Side-chain variants of a minibinder against a peptidase C39-like domain

The site on this peptidase C39-like domain-containing protein posed a problem of mixed charge and irregular shape. It consisted mostly of loops, in which acidic and basic side chains lay among glycines, so a binder had to accommodate both signs of charge as well as exposed backbone. All structures and binding outcomes described here were computed, not measured.

The target sequence was: MKYINQLLYEDVPYPTDVKNPDSPMLKGSIKRAGCGLCCLCMVVDRLTTQSLPLEECRDLAIEHKANLDPGTDLKVLSPVIAEKFGLKYRSTSDTQQMIRCLQNGGCAIANVGGDRDDGKYIGVFSHGGHYITVVSADEKELCILDPSLKEGKFDEEGRKGKVRVEGNFAYCDPQVLARDTDNRDPSYYLFTR

The starting binder, of 85 residues, was: KSEEEELEEVLKIAYETLRYFGASEEQAKEVVEAFKAYIIEKKLLVDALLTEEAQFKFMKRVFKNKKKFKEVDKKWKASGRGKGR

Each mutant was made from the best design so far, called the reference, and compared with it. Mutations were carried forward only when the mutant became the new reference.

With aspartate in place of Glu6, the prediction was a loss of affinity. This residue in the binder's first helix kept its salt bridge to target Lys31 and added one to target Lys150, while binder Lys83 lost a backbone hydrogen bond to target Arg184. The local contacts did not explain the decline.

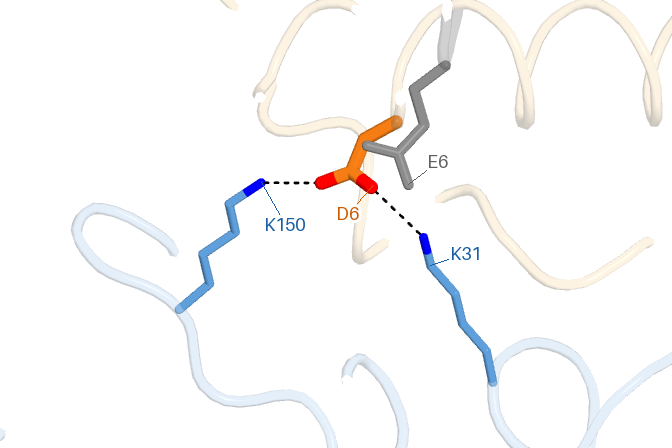
Aspartate (orange) in place of binder Glu6 (gray), with target Lys31 and Lys150 in blue. Each close-up shows one of several predicted models, with close polar atoms joined by dashes; some don't hold up in repeat predictions, and the text doesn't count them.

For glutamine in place of Glu53, predicted binding was lower. From the third helix, the glutamate had rested against target Gly128, hydrogen-bonded to the backbone of target Gly129 and paired with target Arg184. The mutant could not be placed reliably on the target. Since glutamine is similar in size but neutral, the missing charge was the likely cause.

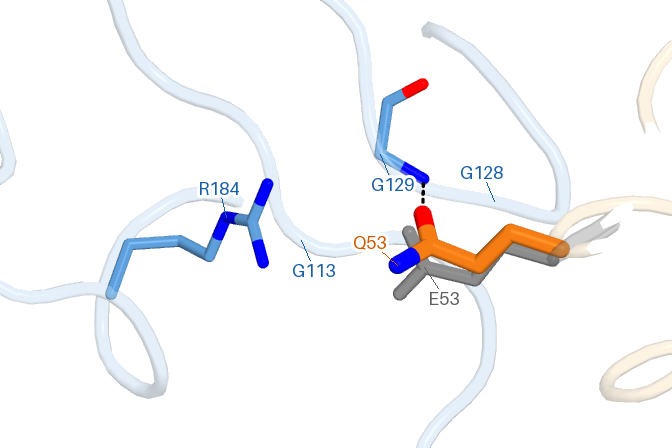
Glutamine in place of binder Glu53, with target Gly113, Gly128, Gly129 and Arg184.

All told, the mutant with threonine in place of Ala54 was expected to bind more weakly. The alanine, also in the third helix, had lain against target His127, and the mutant gave no dependable bound structure. There may have been too little room for a branched side chain.

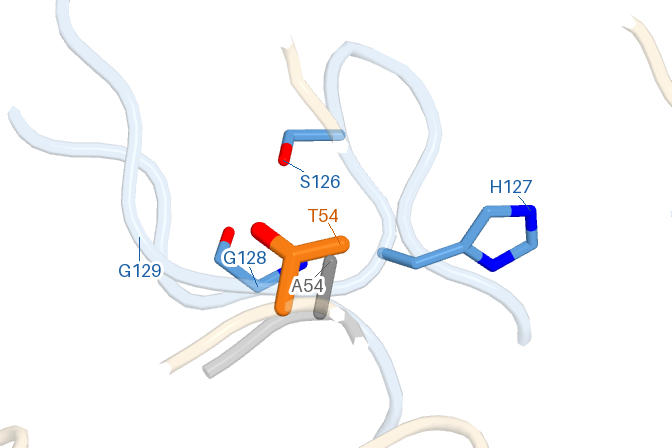
Threonine in place of binder Ala54, with target Ser126 through Gly129.

Alanine in place of Val62, together with lysine in place of Glu71, left predicted affinity about the same. These positions, in the third and fourth helices, made no lasting contact with the target before or after. A few contacts lapsed elsewhere at no apparent cost, and the reference stood.

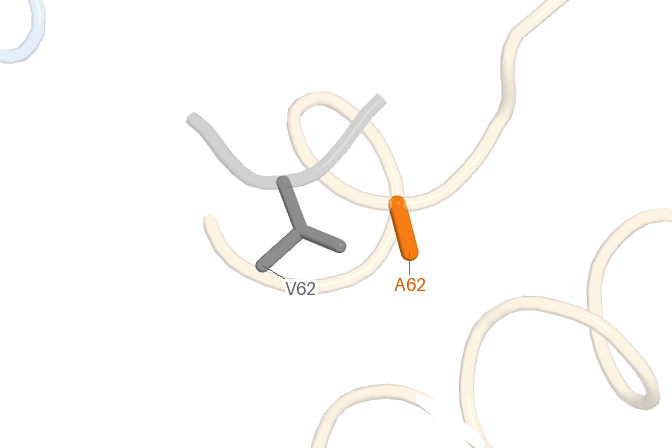
Alanine in place of binder Val62, with no target residue near enough to be drawn.

For threonine in place of Tyr20 and histidine in place of Arg61, modelled binding was lower. Tyr20, in the first helix, had covered target Asp22, Ser23 and Pro24. Arg61, in the third, had formed a salt bridge with target Asp115 and leaned on target Gly119 and Ile122. No trustworthy complex emerged, and the loss could not be assigned to either mutation.

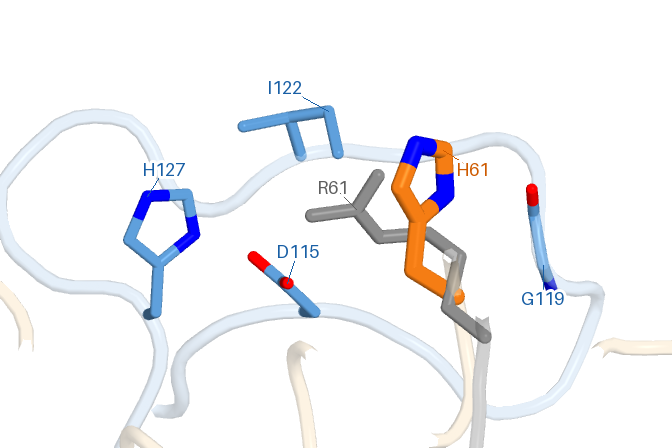
Histidine in place of binder Arg61, with target Asp115, Gly119, Ile122 and His127.

The mutant with lysine in place of Glu52 was predicted to bind far more weakly. This third-helix glutamate had only grazed target Met25, and the mutant's binding position was uncertain, so direct contacts offered little explanation. The charge reversal may have disturbed longer-range electrostatics or the binder's own fold.

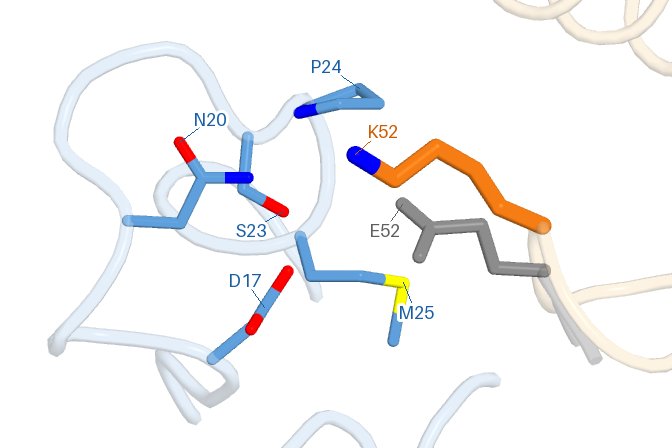
Lysine in place of binder Glu52, with target Asp17, Asn20, Ser23, Pro24 and Met25.

Arginine in place of Lys64 brought a large predicted gain in affinity. The lysine, in a binder loop, had no steady partner, whereas arginine hydrogen-bonded to the backbone of target Asp117. Its guanidinium group keeps the positive charge while offering more reach and more hydrogen-bond donors, which plausibly suited exposed backbone. This mutant became the reference.

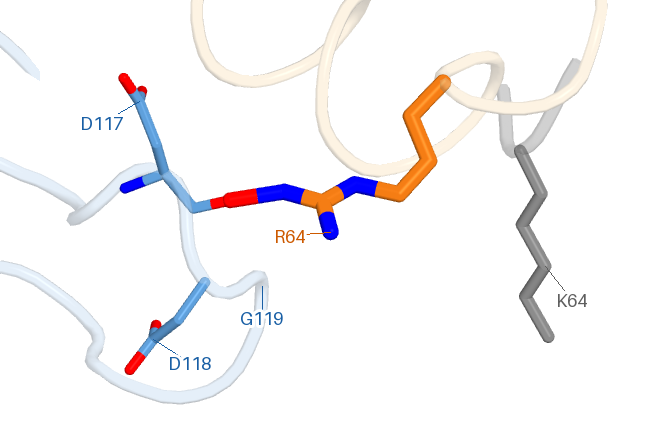
Arginine in place of binder Lys64, with target Asp117, Asp118 and Gly119.

For aspartate in place of Ala48, computed binding was higher. The loop alanine had scarcely reached target His127. Aspartate settled against that histidine and formed a salt bridge with target Arg159, gains that apparently outweighed the like charge of nearby target Glu156. The new reference carried both Asp48 and Arg64.

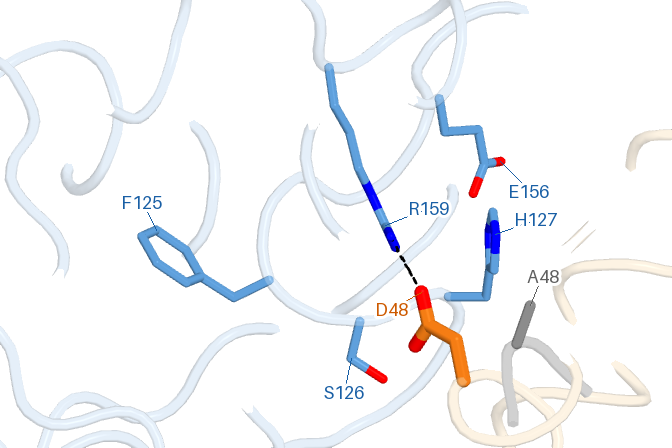
Aspartate in place of binder Ala48, with target His127, Glu156 and Arg159.

Taken together, tryptophan in place of Asp47 and histidine in place of Arg61 weakened predicted binding. In the binder loop, tryptophan still touched target Lys150 but gave up the salt bridge to it and the contact with target Leu7. Histidine exchanged the salt bridge to target Asp115 for a hydrogen bond to the backbone of target Gly119. Either lost ion pair could have contributed.

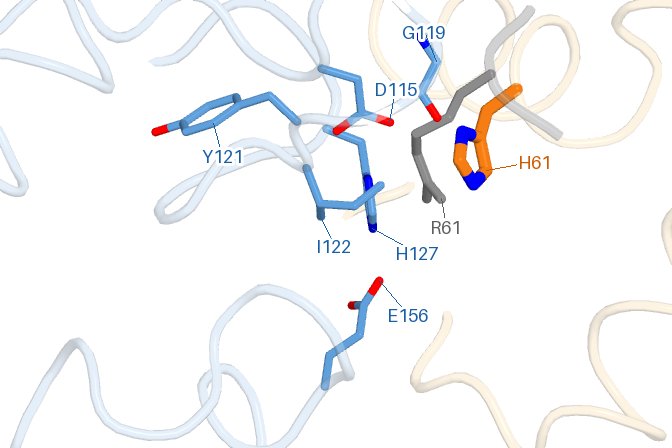
Histidine in place of binder Arg61, with target Asp115, Gly119, Tyr121 and Ile122.

With arginine in place of Glu53, the prediction was a large loss of affinity. Arginine hydrogen-bonded to the backbone of target Gly113 and Gly128, but lost the bond to target Gly129 and set a positive charge beside target Arg184. Attraction had probably turned into repulsion.

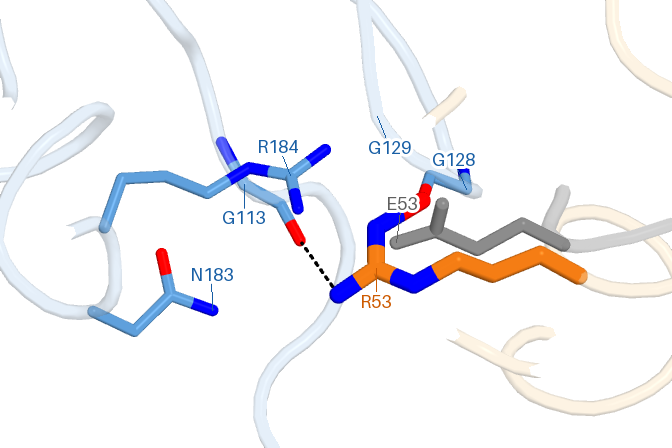
Arginine in place of binder Glu53, with target Gly113, Gly128, Gly129 and Arg184.

For aspartate in place of Glu53, predicted binding was roughly steady, and the reference kept its glutamate. The shorter acid retained the hydrogen bond to the backbone of target Gly129, although it no longer met target Gly128 or Arg184. This suggested that a carboxylate able to reach the backbone mattered more than the salt bridge itself.

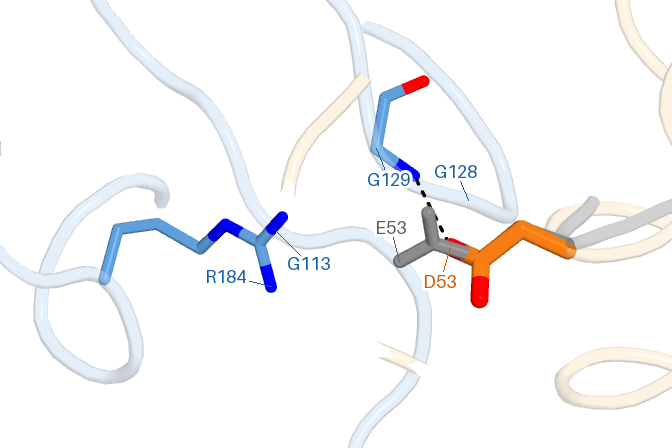
Aspartate in place of binder Glu53, with target Gly113, Gly128, Gly129 and Arg184.

Overall, the mutant with histidine in place of Ala54 was expected to bind far more weakly. It lost alanine's contact with target His127, instead touching target Gly128 and hydrogen-bonding to target Ser126 and the backbone of target Gly129. As with threonine, the likely difficulty was bulk, for which new hydrogen bonds did not compensate.

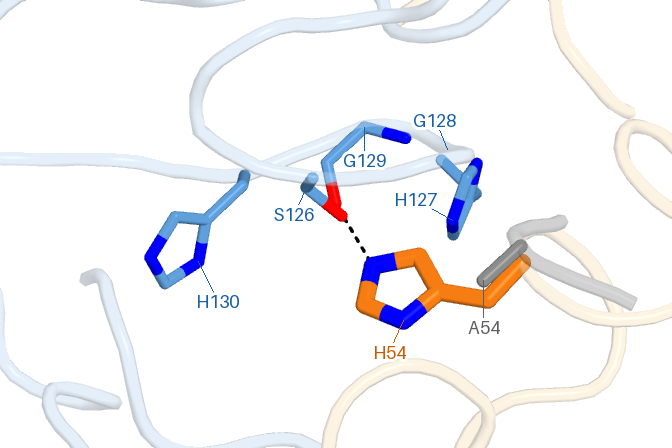
Histidine in place of binder Ala54, with target Ser126 through His130.

Asparagine in place of Glu53, combined with alanine in place of Gly84, produced a steep fall in computed affinity. Asparagine bonded to the backbone of target Gly128 but lacked the links to target Gly129 and Arg184. In the binder's tail, where glycine had only brushed target Arg184, alanine made a backbone hydrogen bond to it and touched target Pro70. The result fitted a need for an acid at position 53, although neither mutation was tested alone.

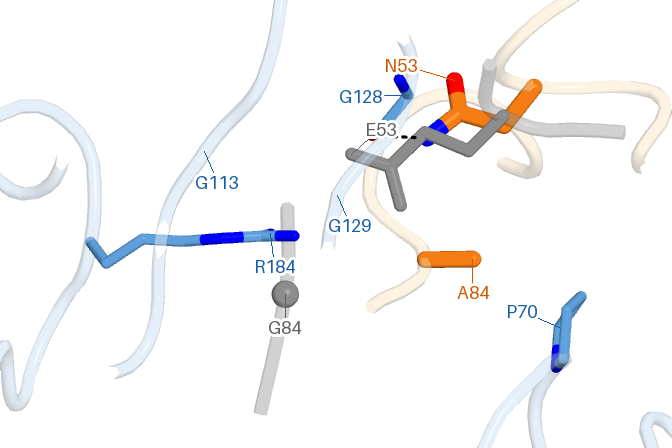
Asparagine and alanine in place of binder Glu53 and Gly84, with target Pro70, Gly128, Gly129 and Arg184.

For leucine in place of Asp48 and tryptophan in place of Arg61, modelled binding was far lower. The salt bridges to target Arg159 and Asp115 both disappeared, and the binder shifted on the target. Leucine lay among target Leu7, Ser148, Lys150 and Lys153, while tryptophan found no consistent partner. Hydrophobic groups seemed a poor substitute for these paired charges, though their separate effects were unknown.

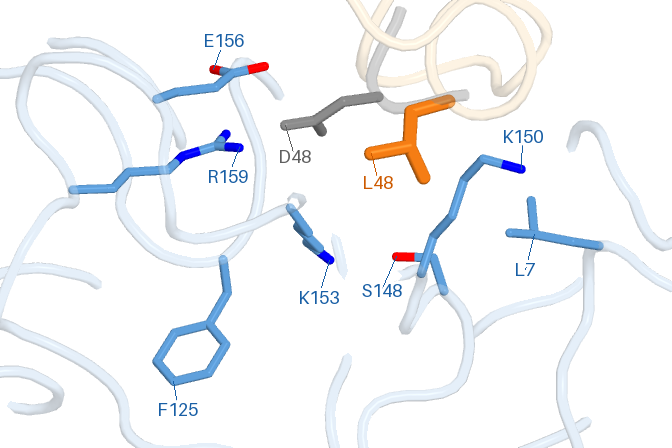
Leucine in place of binder Asp48, with target Leu7, Ser148, Lys150, Lys153 and Arg159.

The mutant with histidine in place of Leu49 and glutamate in place of Lys83 was predicted to bind more weakly. At loop position 49, histidine lay against target His127 as leucine had. In the tail, glutamate lost the backbone hydrogen bond to target Arg184, and elsewhere binder Lys60 parted from target Asp117. The tail bond had lapsed harmlessly in other mutants, so it was an unlikely sole cause.

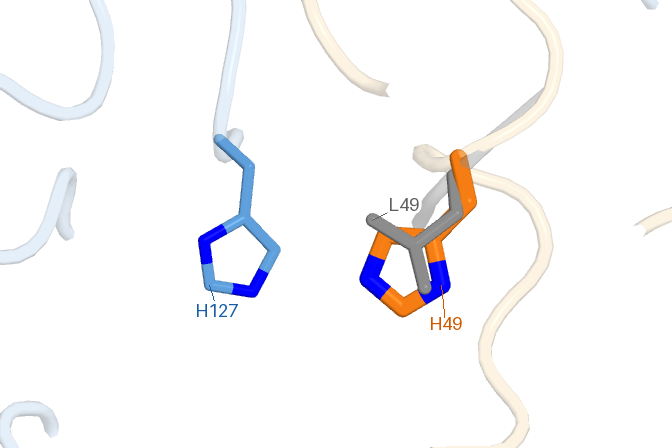
Histidine in place of binder Leu49, with target His127.

With glutamate in place of Asp47 and valine in place of Phe58, the prediction was a gain in affinity. Glutamate preserved the contact with target Leu7 and the salt bridge to target Lys150, and valine, in the third helix, preserved the contact with target His127. Binder Leu45 gained a contact with target Lys150, while the first helix lost some of its packing. These changes did not clearly explain the gain or single out either mutation. Both passed into the reference.

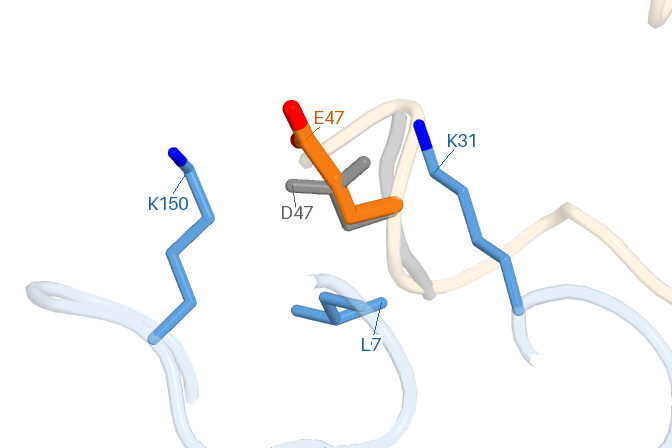
Glutamate in place of binder Asp47, with target Leu7, Lys31 and Lys150.

For glutamine in place of Arg81, predicted binding was lower. The salt bridge from this tail residue to target Asp17 became a hydrogen bond, and a contact with target Pro70 appeared. Binder Gly82 and Arg85 also lost backbone hydrogen bonds to target Arg184 and Tyr189, respectively, suggesting that the ion pair had helped position the tail.

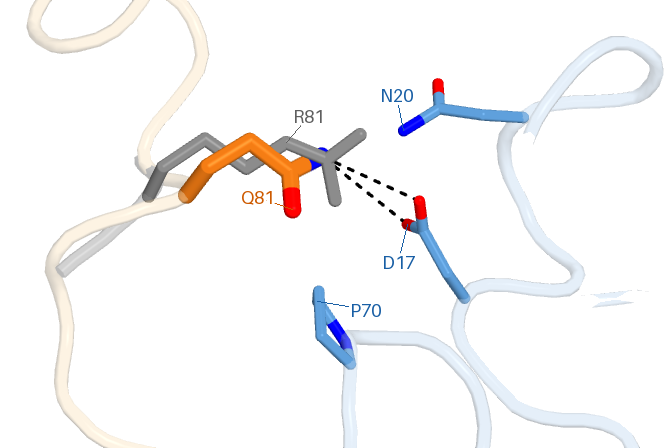
Glutamine in place of binder Arg81, with target Asp17, Asn20 and Pro70.

The best design of the series carried Glu47, Asp48, Val58 and Arg64. It was predicted to bind far better than the starting binder, and its interface was modelled with confidence.

Its sequence was: KSEEEELEEVLKIAYETLRYFGASEEQAKEVVEAFKAYIIEKKLLVEDLLTEEAQFKVMKRVFRNKKKFKEVDKKWKASGRGKGR

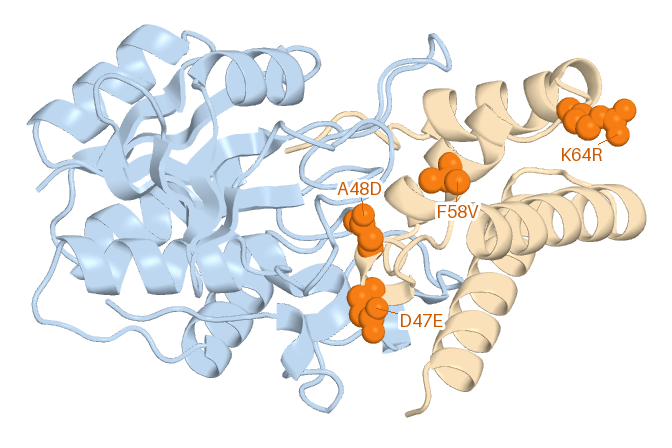
The final complex, with the target in pale blue, the binder in pale orange and the side chains that differed from the start as orange spheres.

The predictions favored an interface carried by the binder's third helix and the loop before it, with charges matched locally. In the loop, they favored acids at positions 47 and 48, facing target Lys150 and Arg159. In the helix, they favored either glutamate or aspartate at 53 for the backbone of target Gly129, a small alanine at 54 against target His127, and glutamate over lysine at 52. Valine at 58 was supported only in company with Glu47.

Arginine was preferred at binder position 81, opposite target Asp17, and at 61, opposite target Asp115, although the evidence for 61 came entirely from double mutants. It was also strongly preferred to lysine at 64, even though its hydrogen bond to the target backbone did not persist in the final model. The changes to avoid, by these predictions, were neutralizing or reversing the charge at 53, enlarging the side chain at 54 and, less certainly, trading salt bridges for bulky hydrophobic groups.